Scientist: One arginine stands out at this site, with three of the binder's acidic side chains gathered around it. The target is a homeobox-leucine zipper protein from vascular plants, and the binder is a 90-residue minibinder.

The target sequence is: MLDGLEDKDSISIDEVEQNGDKKRRLSHNQVKALEKNFEVDNKLDPCKKVALAHELGLQPRQVAVWFQNRRARWKIKQLETDYNNLKANYESLRLNYGQLEQNKHSLTSEVIC

The starting design is: GELYVRVLDVRAGPEDEDGIITIRVELELEGREIRYTFEMDANDFDELRRNNPLLLFFISDQIAAFVRRLYGDRANVRIFFSASVLRALQ

In silico complex, binder last:
Amino acid sequence: MLDGLEDKDSISIDEVEQNGDKKRRLSHNQVKALEKNFEVDNKLDPCKKVALAHELGLQPRQVAVWFQNRRARWKIKQLETDYNNLKANYESLRLNYGQLEQNKHSLTSEVIC
Amino acid sequence: GELYVRVLDVRAGPEDEDGIITIRVELELEGREIRYTFEMDANDFDELRRNNPLLLFFISDQIAAFVRRLYGDRANVRIFFSASVLRALQ
């Protein structure tokens, strides 16, 4: 298993600023409608994408990007859940190990005269 | 069986008229430099970049999906970010 990491002269991540005008960002009501539709069907075929965009006054591209991003956020949540479960299992193992060490100590003490 | 992807550069373009940001990623895969782009809703980008581990995961997920489109869904993809990219995302 290799964790070969090679530093590179790479670079700017931050948007410096550009036409930072937030025209056509999704409104609260548009997001609520998108969330409702995601709950029913988290994948969106092309025809439904266009229909939903028209209904909400959005471009089909805005709907497509939103659904893709929402699926990614859902995956992030699943990862957080798995991490928390693993952490809980680790803590349980730590406690069991500590008990085992105490039991070993007690047994050793009982044998020694 | 593992495919190793090195992320050499990550750049966010300006927010466009639809409130969407294009993320450009420069990858090294199998000795080749590949430019890959994907789109993010600007609100999501703003939220995720305040928590770098989440942004890194989001980017990694997009890269893995891209690589699996090229090599098949069963491809085992391991992604490495250069130190300079990691610092830039701080």
């Amino acid at each position: 298993m290799l964790d070969g990491l090679e530093d590179k002269d790479s670079i700017s991540i931050d948007e410096v600023e550009q036409n930072g005008d937030k025209k056509r960002r999704l409104s609260h009501n548009q997001v609520k409608a998108l969330e409702k539709n995601f709950e029913v069907d988290n994948k969106l075929d092309p025809c439904k994408k266009v229909a939903l965009a028209h209904e909400l006054g959005l471009q089909p591209r805005q709907v497509a990007v939103w659904f893709q991003n929402r699926r990614a956020r859902w995956k992030i949540k699943q990862l957080e859940t798995d991490y928390n479960n693993l952490k809980a299992n680790y803590e349980s193992l730590r406690l069991n190990y500590g008990q085992l060490e105490q039991n070993k100590h007690s047994l050793t003490s009982e044998v020694i005269c | 069986g593992e495919l190793y992807v090195r992320v050499l550069d990550v750049r966010a373009g300006p927010e466009d008229e639809d409130g969407i940001i294009t993320i450009r990623v420069e990858l090294e895969l199998e000795g080749r430099e590949i430019r890959y782009t994907f789109e993010m809703d600007a609100n999501d980008f703003d939220e995720l970049r305040r928590n770098n581990p989440l942004l890194l995961f989001f980017i990694s997920d997009q890269i893995a999906a891209f690589v699996r489109r090229l090599y098949g869904d069963r491809a085992n993809v391991r992604i490495f970010f250069s130190a300079s990219v990691l610092r830039a995302l701080q």

Colleague: That is the target's Arg61, paired with the binder's Asp16, Asp18 and Glu39. Every structure and every effect on binding here comes from a computational prediction, not a measurement.

Scientist: Could Asp18Tyr/Ser84Glu give the binder a tighter hold on the target?

Colleague: No, the predicted hold stays similar, so the start remains the working design. In a binder loop, Tyr18 gives up salt bridges to target Arg24 and Arg61 but gains packing against target Gln59, which may compensate. Binder position 84 loses its hydrogen bond to the target's Lys8 backbone, and the pose shifts.

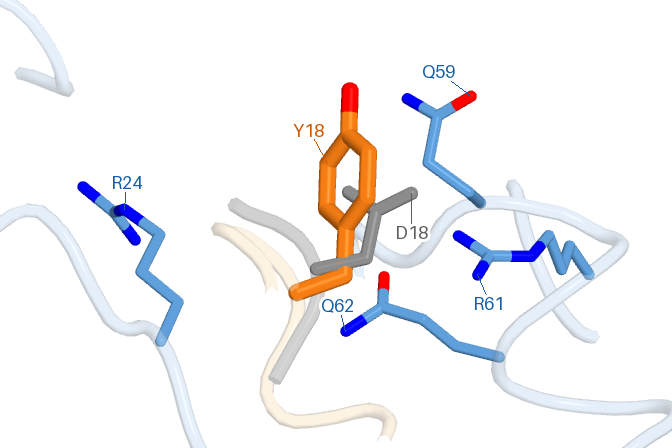
Asp18Tyr, with the old side chain gray, the new one orange, and target Arg24, Gln59, Arg61 and Gln62 blue. Here and below, any dashes link polar atoms that lie close in one sampled model; the text goes by what most predictions agree on, which may be fewer bonds.

Scientist: Were the binder to carry Ala83Val, how would it fare?

Colleague: Likely on par with the working design. The binder settles differently, but neither side chain at this spot in its third helix makes lasting contact with the target.

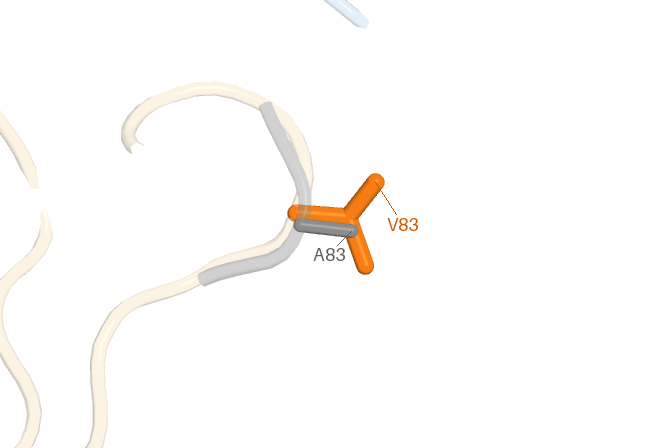
Ala83Val, with the old binder overlaid on the new pose and no target residue near enough to draw.

Scientist: Would dropping Leu54Tyr/Asp61Glu mean missing a better binder?

Colleague: Yes, it is predicted to bind better and becomes the working design. On the binder's second helix, Leu54 only grazes the target, whereas Tyr54 hydrogen-bonds to target Glu80. The longer Glu61 keeps the salt bridge to target Lys75 and also rests against that lysine and Ala72. Extra reach may help at either position, although the binder moves and loses contacts with target Arg24 and Leu79.

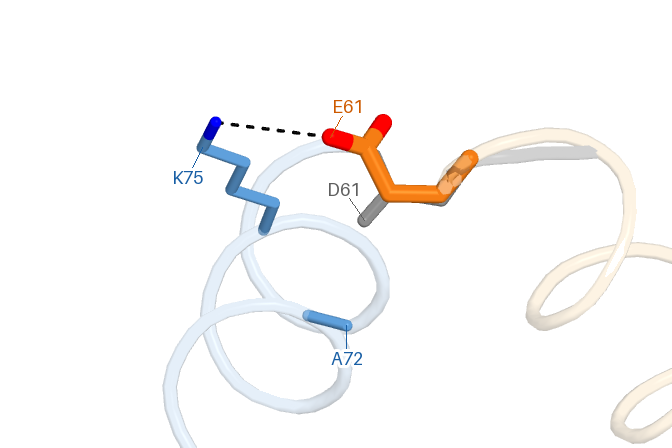
Asp61Glu beside target Ala72 and Lys75, with the old binder overlaid on the new pose.

Scientist: Relative to the working design, is Ile20Met/Ala42Leu tighter or looser?

Colleague: Far looser, by prediction. Ile20, on the binder's second strand, normally nestles against target Arg61, Gln62 and Val65, and Ala42, in its first helix, meets target Arg25. Either replacement might fit poorly, but the variant has no reliable pose to inspect.

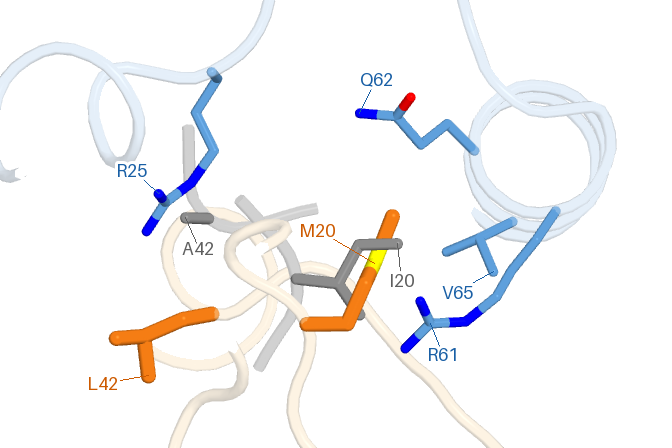
Ile20Met/Ala42Leu with target Arg25, Arg61, Gln62 and Val65.

Scientist: Could Glu15Tyr/Phe57Lys tighten the hold?

Colleague: No, the modelled hold is similar, and neither mutation is kept. Binder loop residue 15 leaves target Lys23 and its salt bridge with Arg25 for target Val16. Lys57 still touches target Ile76 and pairs with Glu80, while binder Glu61 loses its salt bridge in the altered pose. These trades may cancel.

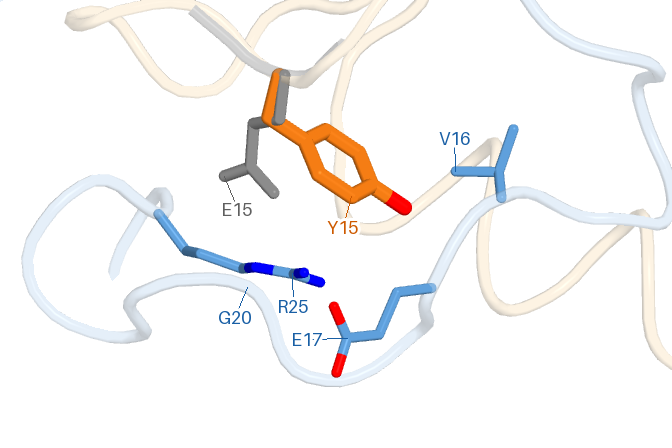
Glu15Tyr with target Val16, Glu17, Gly20 and Arg25, the old binder overlaid on the new pose.

Scientist: How would the binder fare with Glu17Gln/Phe58Asn?

Colleague: Likely worse. Binder loop residue 17 keeps its backbone hydrogen bond to target Arg24. But Phe58, on the second helix, spans target Asn69, Ala72, Arg73 and Ile76, and the small, polar asparagine only brushes the first two as the pose changes. That lost packing is the likelier cause.

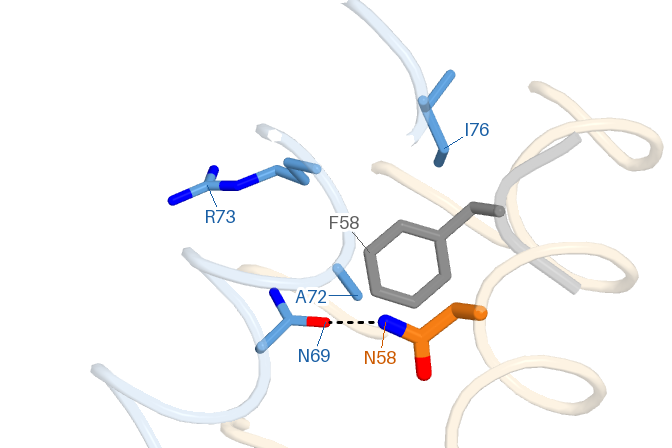
Phe58Asn with target Asn69, Ala72, Arg73 and Ile76.

Scientist: If I leave out Met40Ile/Gln62Met, do I miss a better binder?

Colleague: Yes, predicted binding improves, so both join the working design. On the binder's third strand, Ile40 settles against target Asn69, which methionine hardly touches. On its second helix, Met62 replaces a hydrogen bond to target Gln68 with packing. Closer nonpolar contact may explain the gain, though neither mutation can claim it alone.

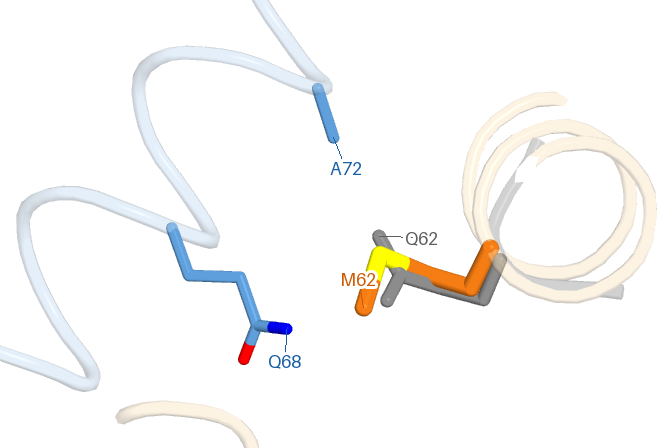
The binder's Gln62Met with target Gln68 and Ala72.

Scientist: Is the Glu15Tyr/Asp41Val variant tighter or looser?

Colleague: Neither; computed affinity roughly matches the working design, which stays. Tyr15 again trades target Arg25 for Val16. Val41, on the third strand, keeps its backbone hydrogen bond to target Asn69 and adds packing with Val65 and Trp66. The repositioned binder gains contacts with target Ser10 and Ile13 but loses those made by its own Ile40 and Asn43, perhaps evening things out.

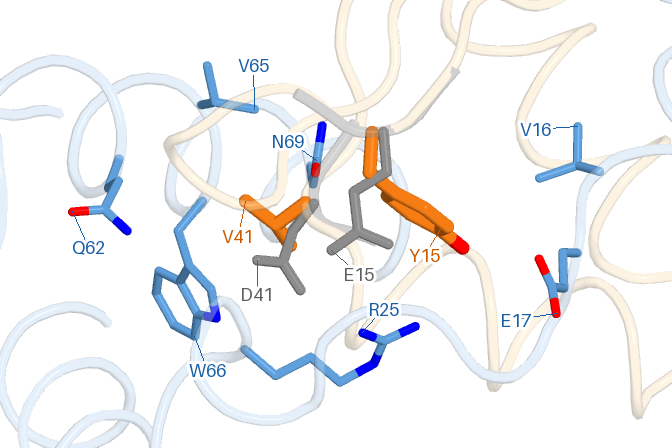
Glu15Tyr/Asp41Val with target Val16, Arg25, Val65, Trp66 and Asn69 among others, the old binder overlaid on the new pose.

Scientist: Could Glu15Leu/Ile20Arg give a firmer grip?

Colleague: No, the predicted grip is far looser, with no trustworthy pose. Leu15 cannot form a salt bridge with target Arg25, and Arg20 would bring positive charge beside target Arg61. Since variants with Tyr15 tolerate losing that bridge, position 20 is the stronger suspect.

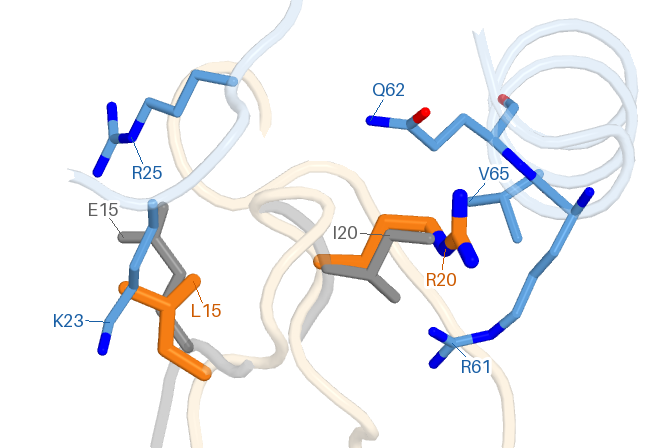
Glu15Leu/Ile20Arg overlaid on the earlier pose, with target Lys23, Arg25, Arg61, Gln62 and Val65.

Scientist: Were the binder to carry Asp44Val, how would it compare?

Colleague: Likely better, and it is carried forward. In the binder's first helix, a salt bridge with target Arg73 gives way to packing against the same residue. Arginine has a hydrocarbon stem, and covering it may be worth more than a charge pair that competes with water.

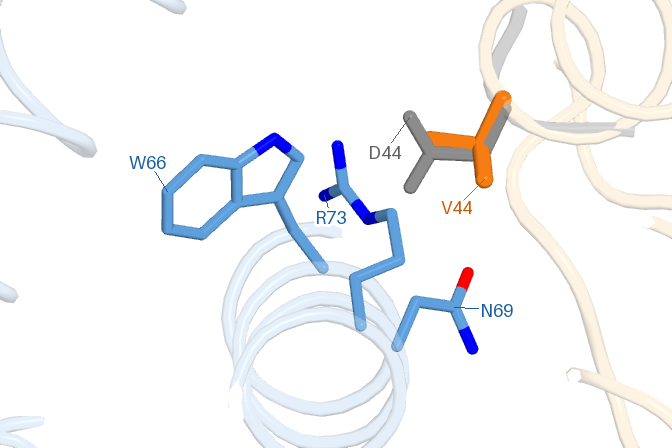
Asp44Val with target Trp66, Asn69 and Arg73.

Scientist: Would dropping Glu15Arg/Glu39Leu cost me a better binder?

Colleague: No, drop it; predicted binding declines sharply. Binder residue 15 loses its salt bridge to target Arg25, and residue 39, on the third strand, loses its bridge to target Arg61. The binder shifts, and its Ala42 leaves target Arg25 too. This basic stretch may repel Arg15, but the two effects aren't separated.

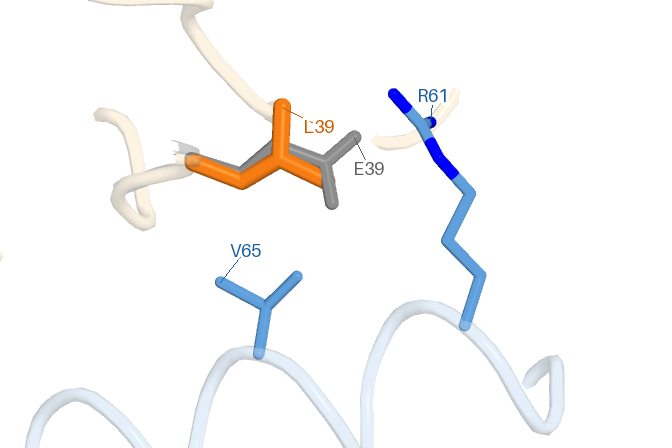
Glu39Leu with target Arg61 and Val65, the old binder overlaid on the new pose.

Scientist: Does Ile40Leu/Phe58Trp bind more tightly or more loosely?

Colleague: More loosely, as modelled. Leu40 scarcely reaches target Asn69. Trp58 meets the same target residues as phenylalanine, but binder Val44, Tyr54 and Glu61 each lose packing, while binder Glu47 gains a salt bridge to target Arg73. The larger ring may crowd its neighbours.

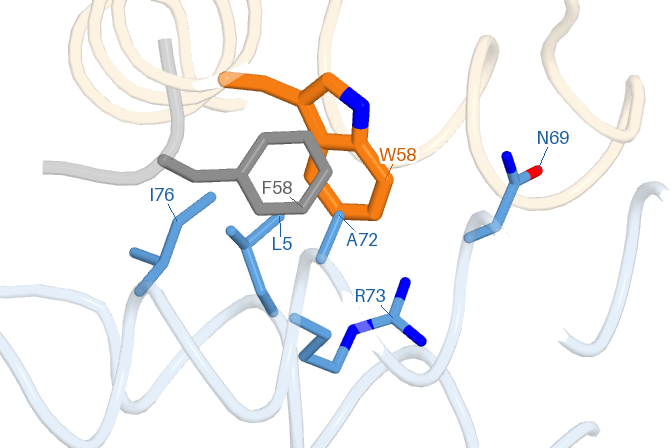
Phe58Trp with target Leu5, Asn69, Ala72, Arg73 and Ile76.

Scientist: Could Asp18Gln/Asn43Gln strengthen the hold?

Colleague: No, a looser hold is expected. In the current working design, Asp18 forms salt bridges with target Arg24 and Arg61; Gln18 loses both, though it hydrogen-bonds to Arg61. In the first helix, Gln43 moves its hydrogen bond from target Arg25 to the Leu26 backbone, and binder Ala42 loses its packing. The Tyr18 variant tolerates losing the same bridges, so charge alone doesn't explain this.

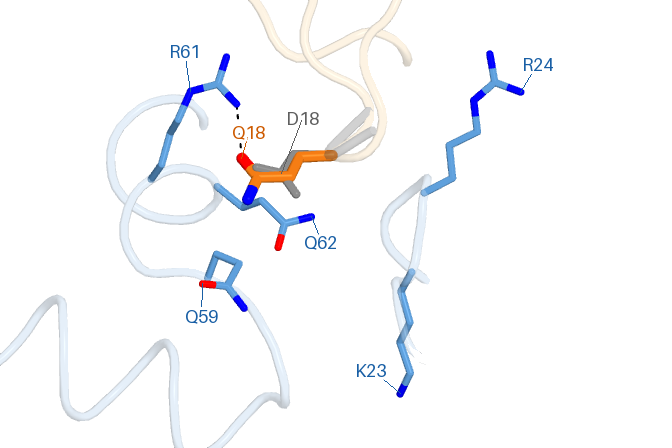
Asp18Gln with target Lys23, Arg24, Gln59, Arg61 and Gln62.

Scientist: How would a binder carrying Glu39Ala fare?

Colleague: Likely on par, so Glu39 stays. Alanine loses the salt bridge to target Arg61 but preserves contact with target Val65 and the backbone hydrogen bond to Asn69. That bridge seems dispensable, perhaps because binder Asp16 and Asp18 also engage the arginine.

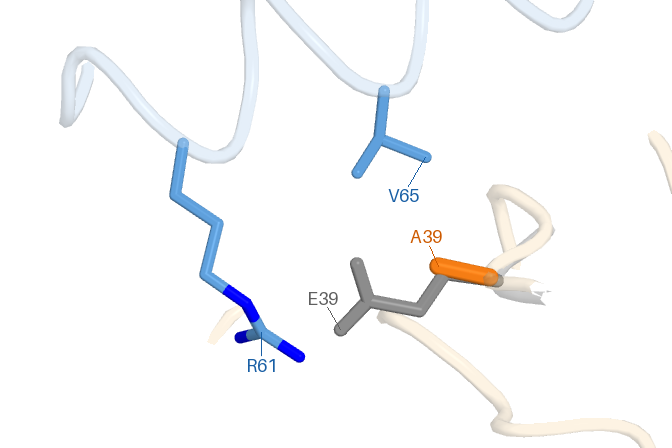
Glu39Ala with target Arg61 and Val65.

Scientist: If I drop Val44Phe/Phe58Leu, am I missing a better binder?

Colleague: No, computed binding falls steeply. Phe44 reaches target Asn69, Arg73 and Ile76, but Leu58 merely skims target Ala72, and binder Glu61 loses its packing as the pose moves. A ring at 44 apparently cannot stand in for the one at 58.

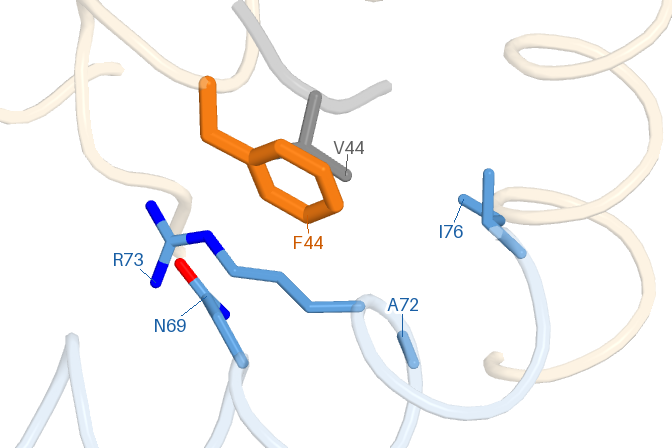
Val44Phe with target Asn69, Ala72, Arg73 and Ile76.

Scientist: Against the working design, is Val44Asp/Glu61Asp tighter or looser?

Colleague: Much looser, in the prediction. The restored aspartates form salt bridges with target Arg73 and Lys75, yet binder residue 61 stops packing against target Ala72 and Lys75, and binder Phe58 loses target Arg73. This agrees with Asp44Val alone in suggesting that packing matters more than charge pairing here.

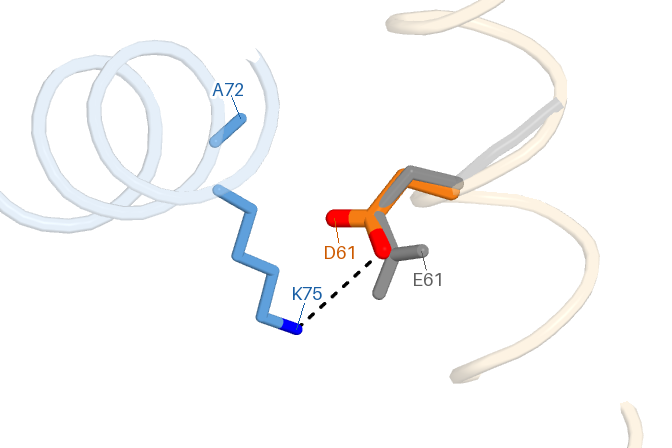
Glu61Asp with target Ala72 and Lys75, the old binder overlaid on the new pose.

Scientist: Could Glu39Lys give a tighter hold?

Colleague: No, the predicted hold stays similar, and it isn't adopted. Despite reversing the charge and losing the bridge to target Arg61, Lys39 retains the contacts with target Val65 and Asn69. Such tolerance points toward Arg15 as the main problem in Glu15Arg/Glu39Leu.

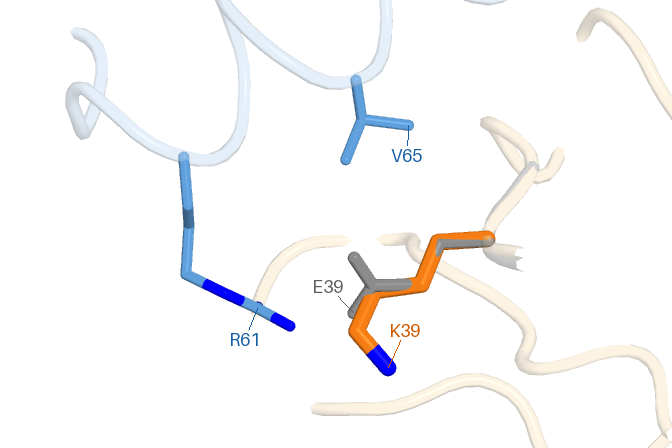
Glu39Lys with target Arg61 and Val65, the old binder overlaid on the new pose.

Scientist: Were the binder to carry Asp16Thr/Met62His, how would it do?

Colleague: Likely far worse. Binder loop residues 16 and 18 both lose their salt bridges to target Arg61. His62 still lies against target Gln68, but binder Tyr54 slips off target Ile76. Disrupting the acidic loop is a plausible cause, though histidine may contribute.

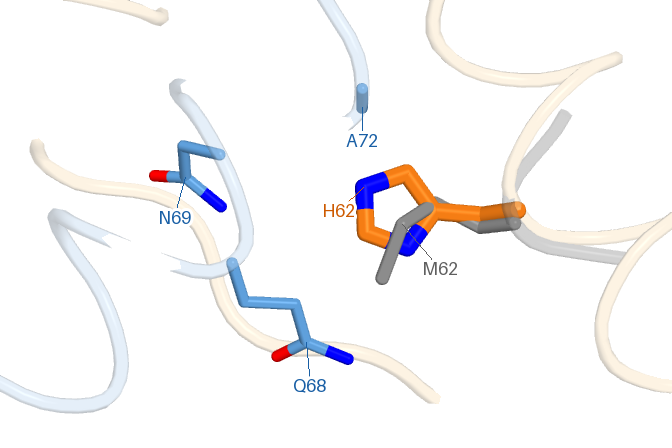
Met62His with target Gln68, Asn69 and Ala72.

Scientist: Which design comes out best overall?

Colleague: The one carrying Met40Ile/Asp44Val/Leu54Tyr/Asp61Glu/Gln62Met. It is predicted to bind far better than the start, with a confidently modelled interface.

Its sequence is: GELYVRVLDVRAGPEDEDGIITIRVELELEGREIRYTFEIDANVFDELRRNNPYLLFFISEMIAAFVRRLYGDRANVRIFFSASVLRALQ

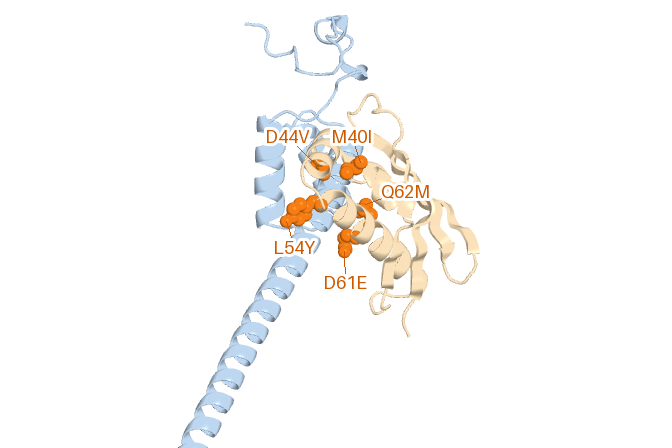
The final complex, with the target pale blue, the binder pale orange and side chains that differ from the start as orange spheres.

Scientist: So what does this target want from a binder?

Colleague: The predictions favor an acidic binder loop, including Asp16 and Asp18, facing target Arg24 and Arg61, with isoleucine at binder position 20 packed alongside. Along the target's helix from Gln68 to Glu80, they favor well-fitted packing: the binder's Phe58 at the centre, nonpolar Ile40, Val44 and Met62 around it, and Tyr54 and Glu61 for reach. Of the gains, only Val44's is isolated; the others come in pairs.

They argue against replacing binder Ile20, shrinking or enlarging Phe58, or putting arginine at 15, although those lessons also rest on paired mutations. Binder positions 39 and 83 look tolerant. And not every salt bridge deserves protecting: the one from position 39 can go at little predicted cost, and at 44 a small nonpolar side chain is favored over the acid.